# A minibinder against dethiobiotin synthetase

Let's begin with a leucine. It sits near the start of a helix, just after a pair of prolines, with proline-rich loops to one side and charged residues to the other. It belongs to our target, dethiobiotin synthetase from Cyanobacteriota, of which we may be seeing just one domain. Nothing here has been measured: the structures and every effect on binding are computed predictions.

Here is the target: MDFDTAHQFLLQQTLSSTDDQRETFIACLRRGKPPLPGQVTSLILALKVLDDGLKDEPVLDRTLLKALLVLIDDSTHLYRQGVAEGVFWPPLLADDLTRLRQSARTIMTGQTN

And here is the starting minibinder, 86 residues long: MIGEIKKLFNQALDLTKQGGKTTSRKKRDELAAKFAKILKKLIKLVREEARRQGKSEDEVDMAEEIVREKLIVVQYKEMKKAAKRR

The two are predicted to dock like this:
């Protein structure tokens, strides 16, 4: 997966509107459904590619930052909202969301931890 | 090491199956906590086994993702069964 493909995939999965017919990562969470198989794995790989490609960049694109905040803030909010509403999330999802948040934070801070 | 990996993977599947058979949120939360502990051990062993086989760190990362993907497919299947149970 090259950098441009990883970038486009991240934006597609996090910034899709409610009008988008695709079952993107964030659209699934909005509907109280777990992400489709492969979505989290592909996001983790895309974030690794982006982290490697951006480690020397002192400034991040605004649209990229918006996508990363969706992974950190919006995903957490939607998960917690689903719990409160009685949604049964797969047990693996909580761990997956933690991994996605950590990867997004690493890109934003420029740290490898 | 491969035998322990299979044991932990099967334990994770059993916890998932138990979660699908109950409607109690409290019991599901307890099972999810047990699953998280088993998952941590399983991923550690999967990564160690991949390294023992001489795989690169990128290949070790991929081995972890493959195991996680296998587990999520089963969890989605069990969730569909649970939704159909009355």
């Amino acid at each position: 997966m090259d950098f441009d493909t990883a970038h486009q995939f991240l934006l597609q999965q996090t910034l899709s509107s409610t009008d988008d017919q695709r079952e993107t990562f964030i659209a699934c969470l909005r509907r109280g459904k777990p992400p489709l198989p492969g979505q989290v794995t592909s996001l983790i790989l895309a974030l690794k590619v982006l982290d490697d490609g951006l480690k020397d960049e002192p400034v991040l694109d605004r649209t990229l930052l918006k996508a990363l905040l969706v992974l950190i803030d919006d995903s957490t909010h939607l998960y917690r909202q689903g719990v409160a509403e009685g949604v049964f999330w797969p047990p693996l999802l909580a761990d997956d969301l933690t991994r996605l948040r950590q990867s997004a934070r690493t890109i934003m801070t420029g740290q490898t931890n | 090491m491969i035998g322990e990996i299979k044991k932990l993977f099967n334990q994770a599947l059993d916890l998932t199956k138990q979660g699908g058979k109950t409607t109690s949120r409290k019991k599901r939360d307890e099972l999810a906590a047990k699953f998280a502990k088993i998952l941590k051990k399983l991923i550690k062993l999967v990564r160690e086994e991949a390294r023992r086989q001489g795989k690169s760190e990128d290949e070790v990362d991929m081995a972890e993702e493959i195991v996680r993907e296998k587990l999520i497919v089963v969890q989605y299947k069990e969730m569909k069964k649970a939704a159909k149970r009355r």

Our leucine is the target's Leu92, and the binder meets this site with its second and third helices. Each step mutates the running best and is compared with it.

## The charged patch and the leucine

We start with aspartate in place of the binder's Glu65. If I had to sum up the prediction briefly, it'd be much better. In the third helix, the glutamate rests against the target's Thr41 and forms a salt bridge with Arg99. The shorter aspartate leaves Thr41 and pairs with the target's Lys48 as well as Arg99, while the binder's Arg68 loses its bridge to Asp96. The shorter acid may simply fit better between these positive groups. We carry Asp65 forward.

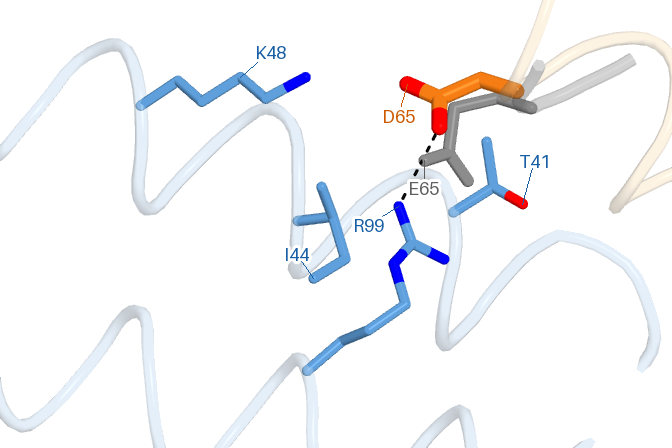
Aspartate in place of Glu65, with the old side chain gray, the new one orange, and the target's Thr41, Ile44, Lys48 and Arg99 blue. The close-ups each come from a single predicted structure, whose polar contacts are dashed; a bond that most other predictions lack is treated as absent in the text.

The next change is phenylalanine in place of Leu39, in the binder's second helix. The predicted effect on its hold: much looser. Leucine touches the target's Leu92 and Asp95, whereas the ring keeps only Leu92. Elsewhere, the binder's Arg68 regains Asp96 and its Asp65 loses Lys48. I suspect this spot suits a compact, branched side chain better than a rigid ring. Leu39 stays.

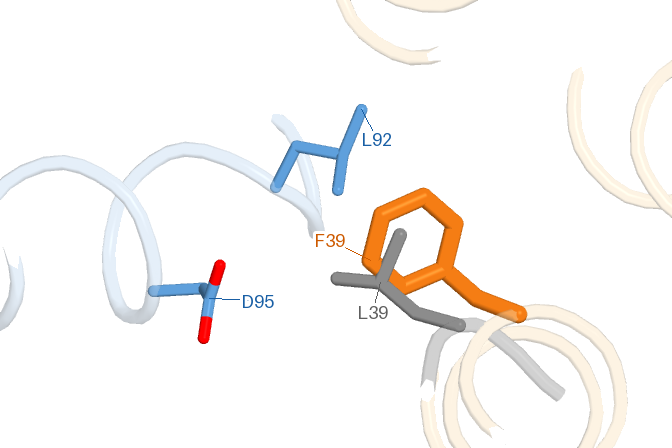
Phenylalanine in place of Leu39, beside the target's Leu92 and Asp95.

## The prolines

Now we try leucine in place of Gln75 and isoleucine in place of Tyr76, both in the binder's third helix. Together they are predicted to strongly disfavor binding. Glutamine lies against the target's Pro90 and Leu92 and hydrogen-bonds to the Leu92 backbone, while tyrosine covers Pro34, Leu36 and Pro37. The mutant cannot be placed reliably on the target, so we have no new contacts to read. Losing a polar side chain or a broad ring could each matter, and we keep neither mutation.

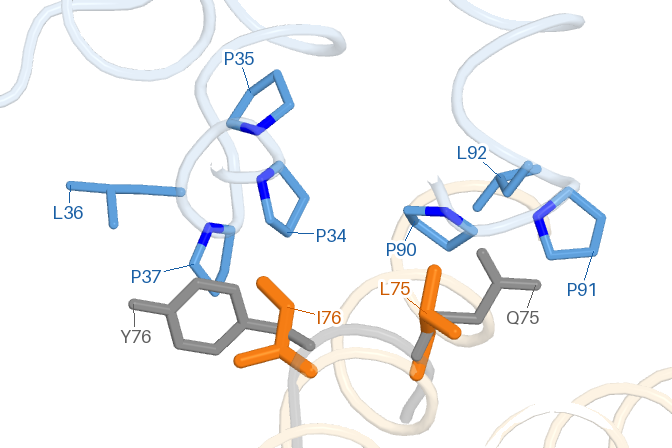
Leucine in place of Gln75 and isoleucine in place of Tyr76, with the target's Pro34 to Pro37 and Pro90 to Leu92.

Should tyrosine be adopted in place of the binder's Ile72, the target is expected to be held more tightly. Isoleucine reaches only the target's Leu92. Tyrosine keeps that contact, extends to Pro35, Pro37 and Pro90, and hydrogen-bonds to the Pro35 backbone. The binder's Ala32 and Gln75 also meet Pro91, though Gln75 no longer presses against Leu92. Aromatic rings lie well against prolines, and this one probably helps by spanning both proline-rich stretches. Tyr72 joins the running best.

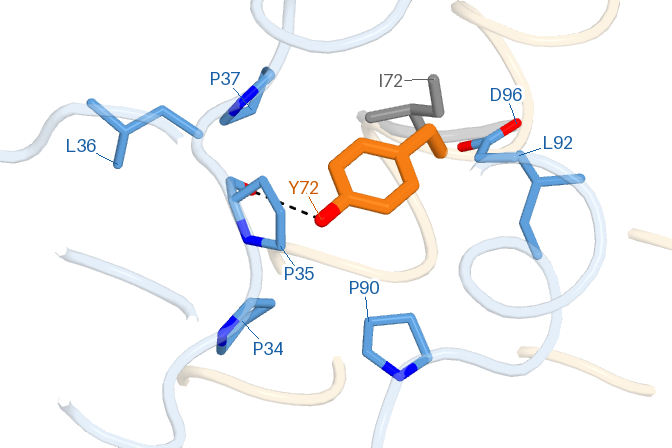
Tyrosine in place of Ile72, among target residues including Pro35, Pro37, Pro90 and Leu92.

What about glutamine in place of that Tyr72? In a word, the prediction is worse. Glutamine still touches the target's Leu92 and hydrogen-bonds to Asp96 and the Gly38 backbone, but it gives up the prolines. The binder's Val73 gains Pro37, while its Glu69 loses hydrogen bonds to Gly38 and Thr41, and its Asp65 loses Lys48. New polar contacts apparently cannot make up for the ring, so we keep tyrosine.

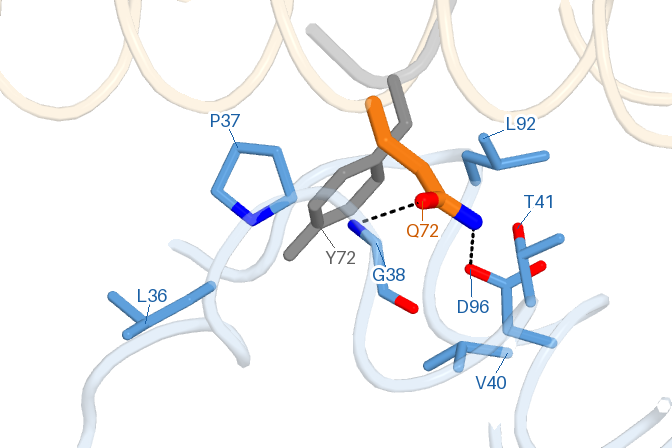
Glutamine in place of Tyr72, near the target's Gly38, Leu92 and Asp96.

Our next mutation puts tryptophan in place of the binder's Tyr76. The modelled hold is neither tighter nor looser. Either ring lies against the target's Pro34, Leu36 and Pro37, so the extra bulk finds no new partner. Tyrosine seems to cover this loop adequately already, and it stays.

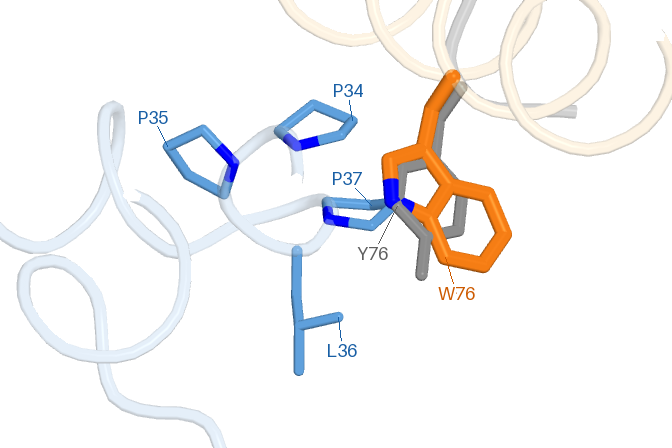
Tryptophan in place of Tyr76, against the target's Pro34 to Pro37.

Isoleucine in place of Arg28, in the binder's second helix, together with leucine in place of Gln75, is predicted to disfavor binding. Isoleucine keeps the arginine's contact with the target's Phe88. Leucine touches Leu92 but gives up Pro90, Pro91 and the backbone hydrogen bond, which its side chain cannot make. The binder's Thr16 and Leu71 pick up Pro91 and Leu92 respectively, while its Ala32 loses Pro91 and its Asp61 loses a salt bridge to Lys48. The missing hydrogen bond is a plausible cost, but Leu75 is never tested alone. We drop both.

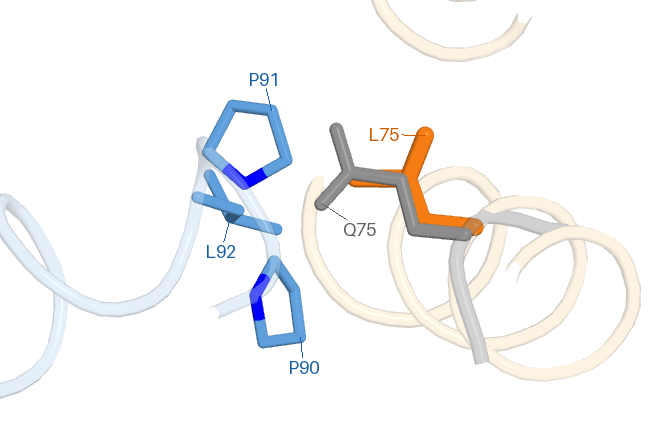
Leucine in place of Gln75, beside the target's Pro90, Pro91 and Leu92.

Should we take methionine in place of the binder's Tyr72, the model expects the target to be held more weakly. Methionine touches only the target's Leu92, losing the prolines and the hydrogen bond to Pro35. With isoleucine, glutamine and methionine all behind tyrosine, I infer that reaching the prolines matters here and that hydrophobicity alone is not enough. Tyr72 remains.

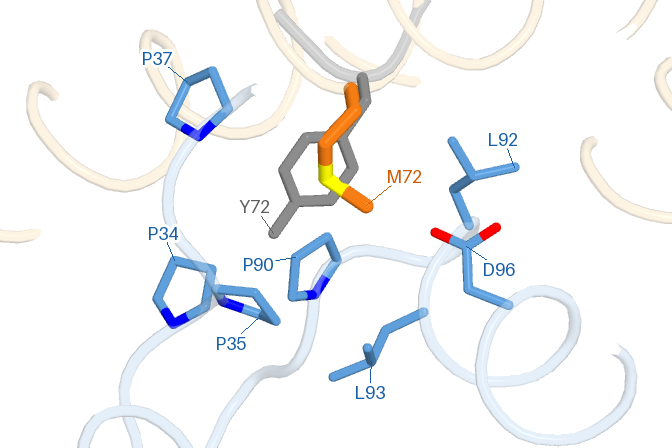
Methionine in place of Tyr72, with target residues including Pro35, Pro37, Pro90 and Leu92.

## Around the target's Leu92 and Asp95

If I had to sum up arginine in place of the binder's Leu39, the predicted verdict would be worse. Arginine keeps the contacts with the target's Leu92 and Asp95 and adds a salt bridge to Asp95. The binder's Gln75 gains contact with Leu92, but its Phe35 comes away from Pro91. Like phenylalanine, arginine is larger than leucine and may disturb a close fit, at a cost the salt bridge doesn't repay. We stay with leucine.

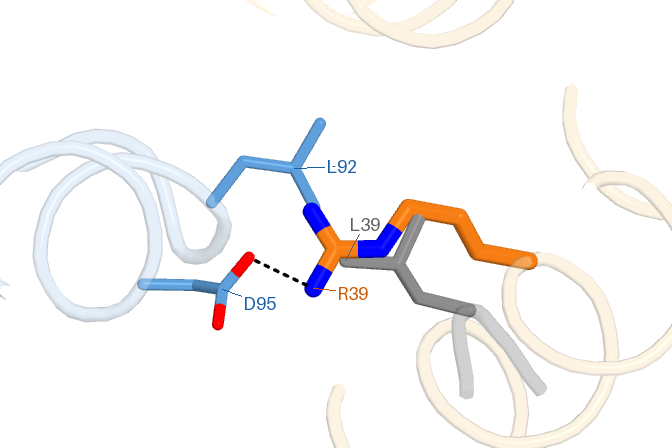
Arginine in place of Leu39, beside the target's Leu92 and Asp95.

Here we change the binder twice, with phenylalanine in place of Arg28 and glutamate in place of Gln75. The predicted effect is a tighter hold. Phenylalanine keeps the target's Phe88 and adds Pro91. Glutamate keeps Pro90, Pro91 and the backbone hydrogen bond to Leu92, and now nestles against Leu92 too. At Phe88, the binder's Arg86 arrives as its Met79 leaves. A ring suits this nonpolar surface, and a carboxylate is a good hydrogen-bond acceptor, but we can't divide the credit. Both mutations go forward.

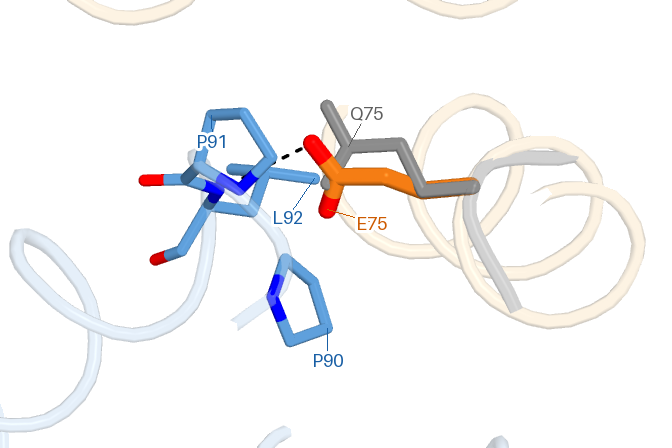
Glutamate in place of Gln75, against the target's Pro90, Pro91 and Leu92.

Glutamine in place of Arg68, in the binder's third helix, works against binding in the model. In the running best, arginine forms salt bridges with the target's Asp95 and Asp96, while lying against the like-charged Arg99. Glutamine removes that repulsion and hydrogen-bonds to Asp95 and Arg99, but has no charge to offer the acids. The attraction seems to outweigh the repulsion, and Arg68 stays.

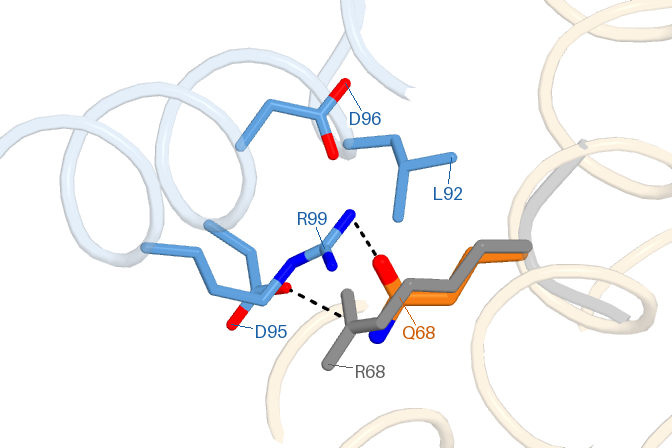
Glutamine in place of Arg68, facing the target's Leu92, Asp95, Asp96 and Arg99.

## Along the third helix

With isoleucine in place of the binder's Val73, we should expect the target to be held about equally tightly. Both side chains merely graze the target's Pro37, so the added carbon presumably has little to do. We keep valine.

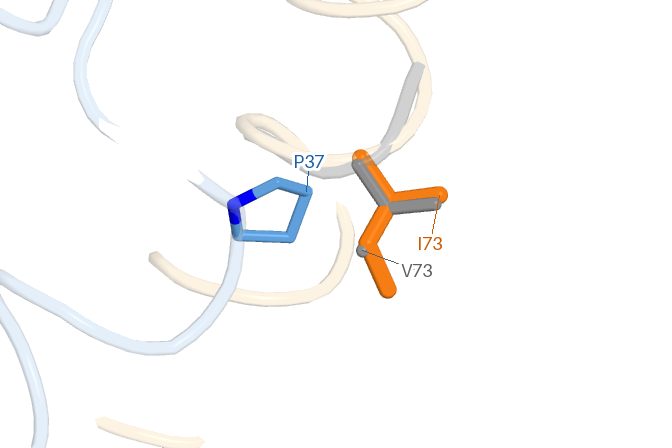
Isoleucine in place of Val73, near the target's Pro37.

My word for isoleucine in place of the binder's Leu71, going by the prediction, is neutral. Leucine just brushes the target's Leu92, and isoleucine has no lasting contact at all. The binder's Glu75 also slips off Pro91, at no evident cost. This position looks peripheral, and Leu71 is retained.

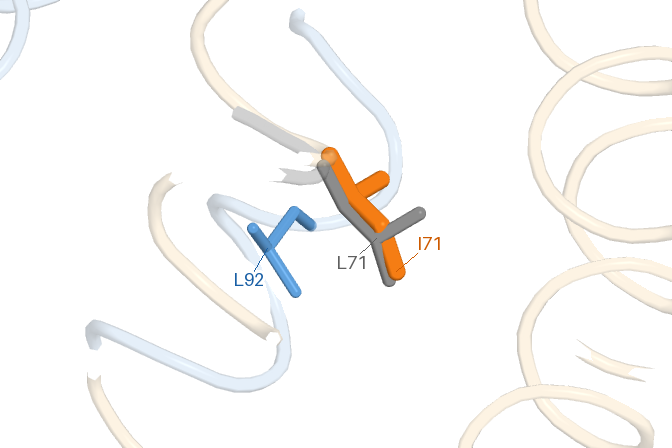
Isoleucine in place of Leu71, near the target's Leu92.

Now the change is glutamine in place of the binder's Asp61, and the computed hold is about the same. Aspartate rests against the target's Lys48 and forms a salt bridge with it, while glutamine only skims Arg99. The binder's Asp65 loses Lys48 too. So pairing with that lysine appears dispensable, and it may not be what explains the gain from Asp65. We leave Asp61 as it is.

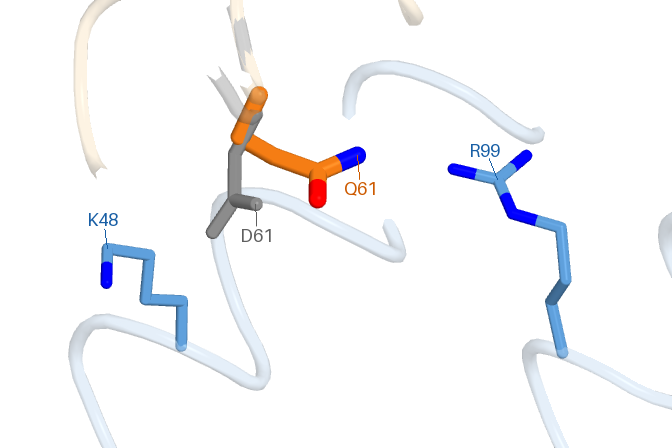
Glutamine in place of Asp61, with the target's Lys48 and Arg99.

## The second helix and the target's loops

Leucine in place of Phe35, in the binder's second helix, with alanine in place of Arg86 at its tail, is expected to disfavor binding. Leucine still meets the target's Pro91 and Leu92, but alanine loses the arginine's contact with Phe88. The binder's Met79 moves from Pro90 to Phe88, and its Leu39 loses Leu92. Either smaller side chain could leave this surface less well covered, and we take neither.

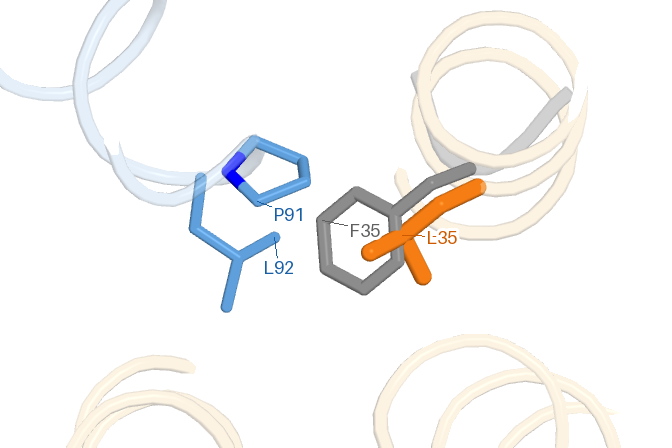
Leucine in place of Phe35, against the target's Pro91 and Leu92.

Should tryptophan go in place of the binder's Phe35, the predicted grip is essentially unchanged. Both rings sit on the target's Pro91 and Leu92, though the binder's Asp61 loosens its contact with Lys48 and its Glu75 leaves Pro91. There seems to be room for a larger ring but no reward, so Phe35 stays.

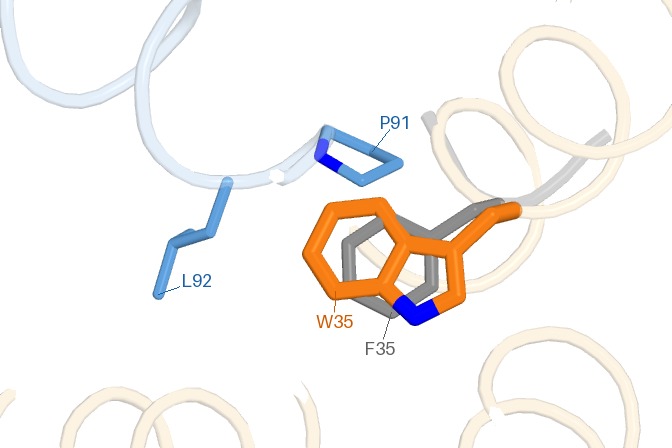
Tryptophan in place of Phe35, against the target's Pro91 and Leu92.

Take lysine in place of Arg25, in the binder's second helix, together with phenylalanine in place of Leu71. In short, the prediction is much worse. Arginine touches the target's Phe88 and hydrogen-bonds to the backbone of Gly86 and Val87. Lysine touches Gly86 and Phe88 without those bonds, and phenylalanine, like leucine, only brushes Leu92. The binder's Phe28 gains Trp89, but its Tyr72 abandons Pro35 and Pro37 for Val40 and a hydrogen bond to Asp96. The lost backbone bonds or the displaced tyrosine could be responsible, and we can't single out either mutation. Neither is kept.

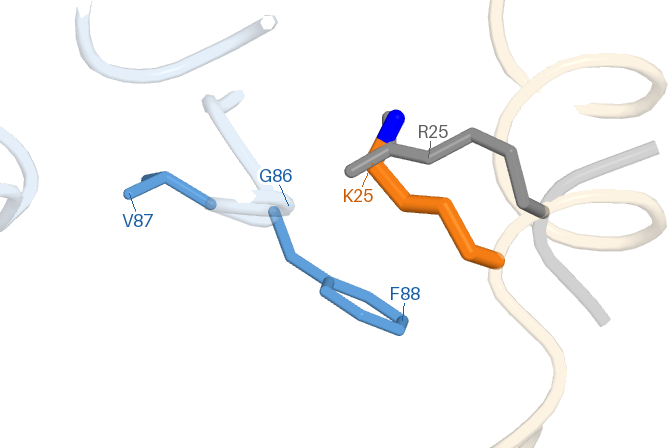
Lysine in place of Arg25, beside the target's Gly86, Val87 and Phe88.

Then we try tryptophan in place of Met79, in the binder's third helix. The predicted hold comes out much as before. Methionine touches the target's Pro90, whereas tryptophan turns to Lys33 and Pro34, and the binder's Glu75 loses Pro91. It looks like an even trade, and Met79 remains.

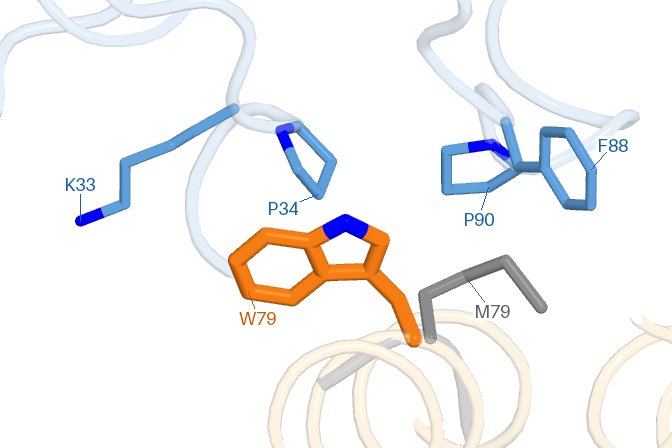
Tryptophan in place of Met79, among the target's Lys33, Pro34, Phe88 and Pro90.

## The interface as a whole

Our best design overall carries Phe28, Asp65, Tyr72 and Glu75. It is predicted to bind far better than the start, and its interface is modelled with confidence.

Here is its sequence: MIGEIKKLFNQALDLTKQGGKTTSRKKFDELAAKFAKILKKLIKLVREEARRQGKSEDEVDMAEDIVREKLYVVEYKEMKKAAKRR

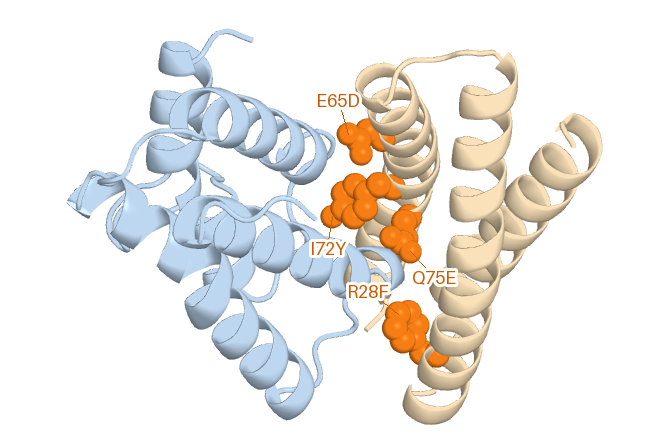
The final complex, with the target pale blue, the binder pale orange, and the side chains that differ from the start as orange spheres.

So what does this target want? The predictions favor aromatic cover for its prolines and Leu92. On the binder, that means tyrosine at 72, spanning both proline-rich stretches, with rings at 35 and 76, where tryptophan adds nothing. Position 39 does best with a compact leucine. Phenylalanine at 28 and glutamate at 75 are favored as a pair, with the glutamate bonding to the target's Leu92 backbone.

For polar contacts, the predictions favor the binder's short Asp65 facing the target's Arg99, and its Arg68 facing Asp95 and Asp96. They also support keeping the binder's Arg25 against the backbone of the target's Gly86 and Val87, though it is only changed alongside another mutation. Binder positions 61, 71, 73 and 79 tolerate the single substitutions tried, without gain.

What the predictions warn against is extra bulk at binder position 39, losing the ring at 72, and removing the charge at 68. Less certainly, they discourage leucine at 75, which cannot supply that backbone hydrogen bond.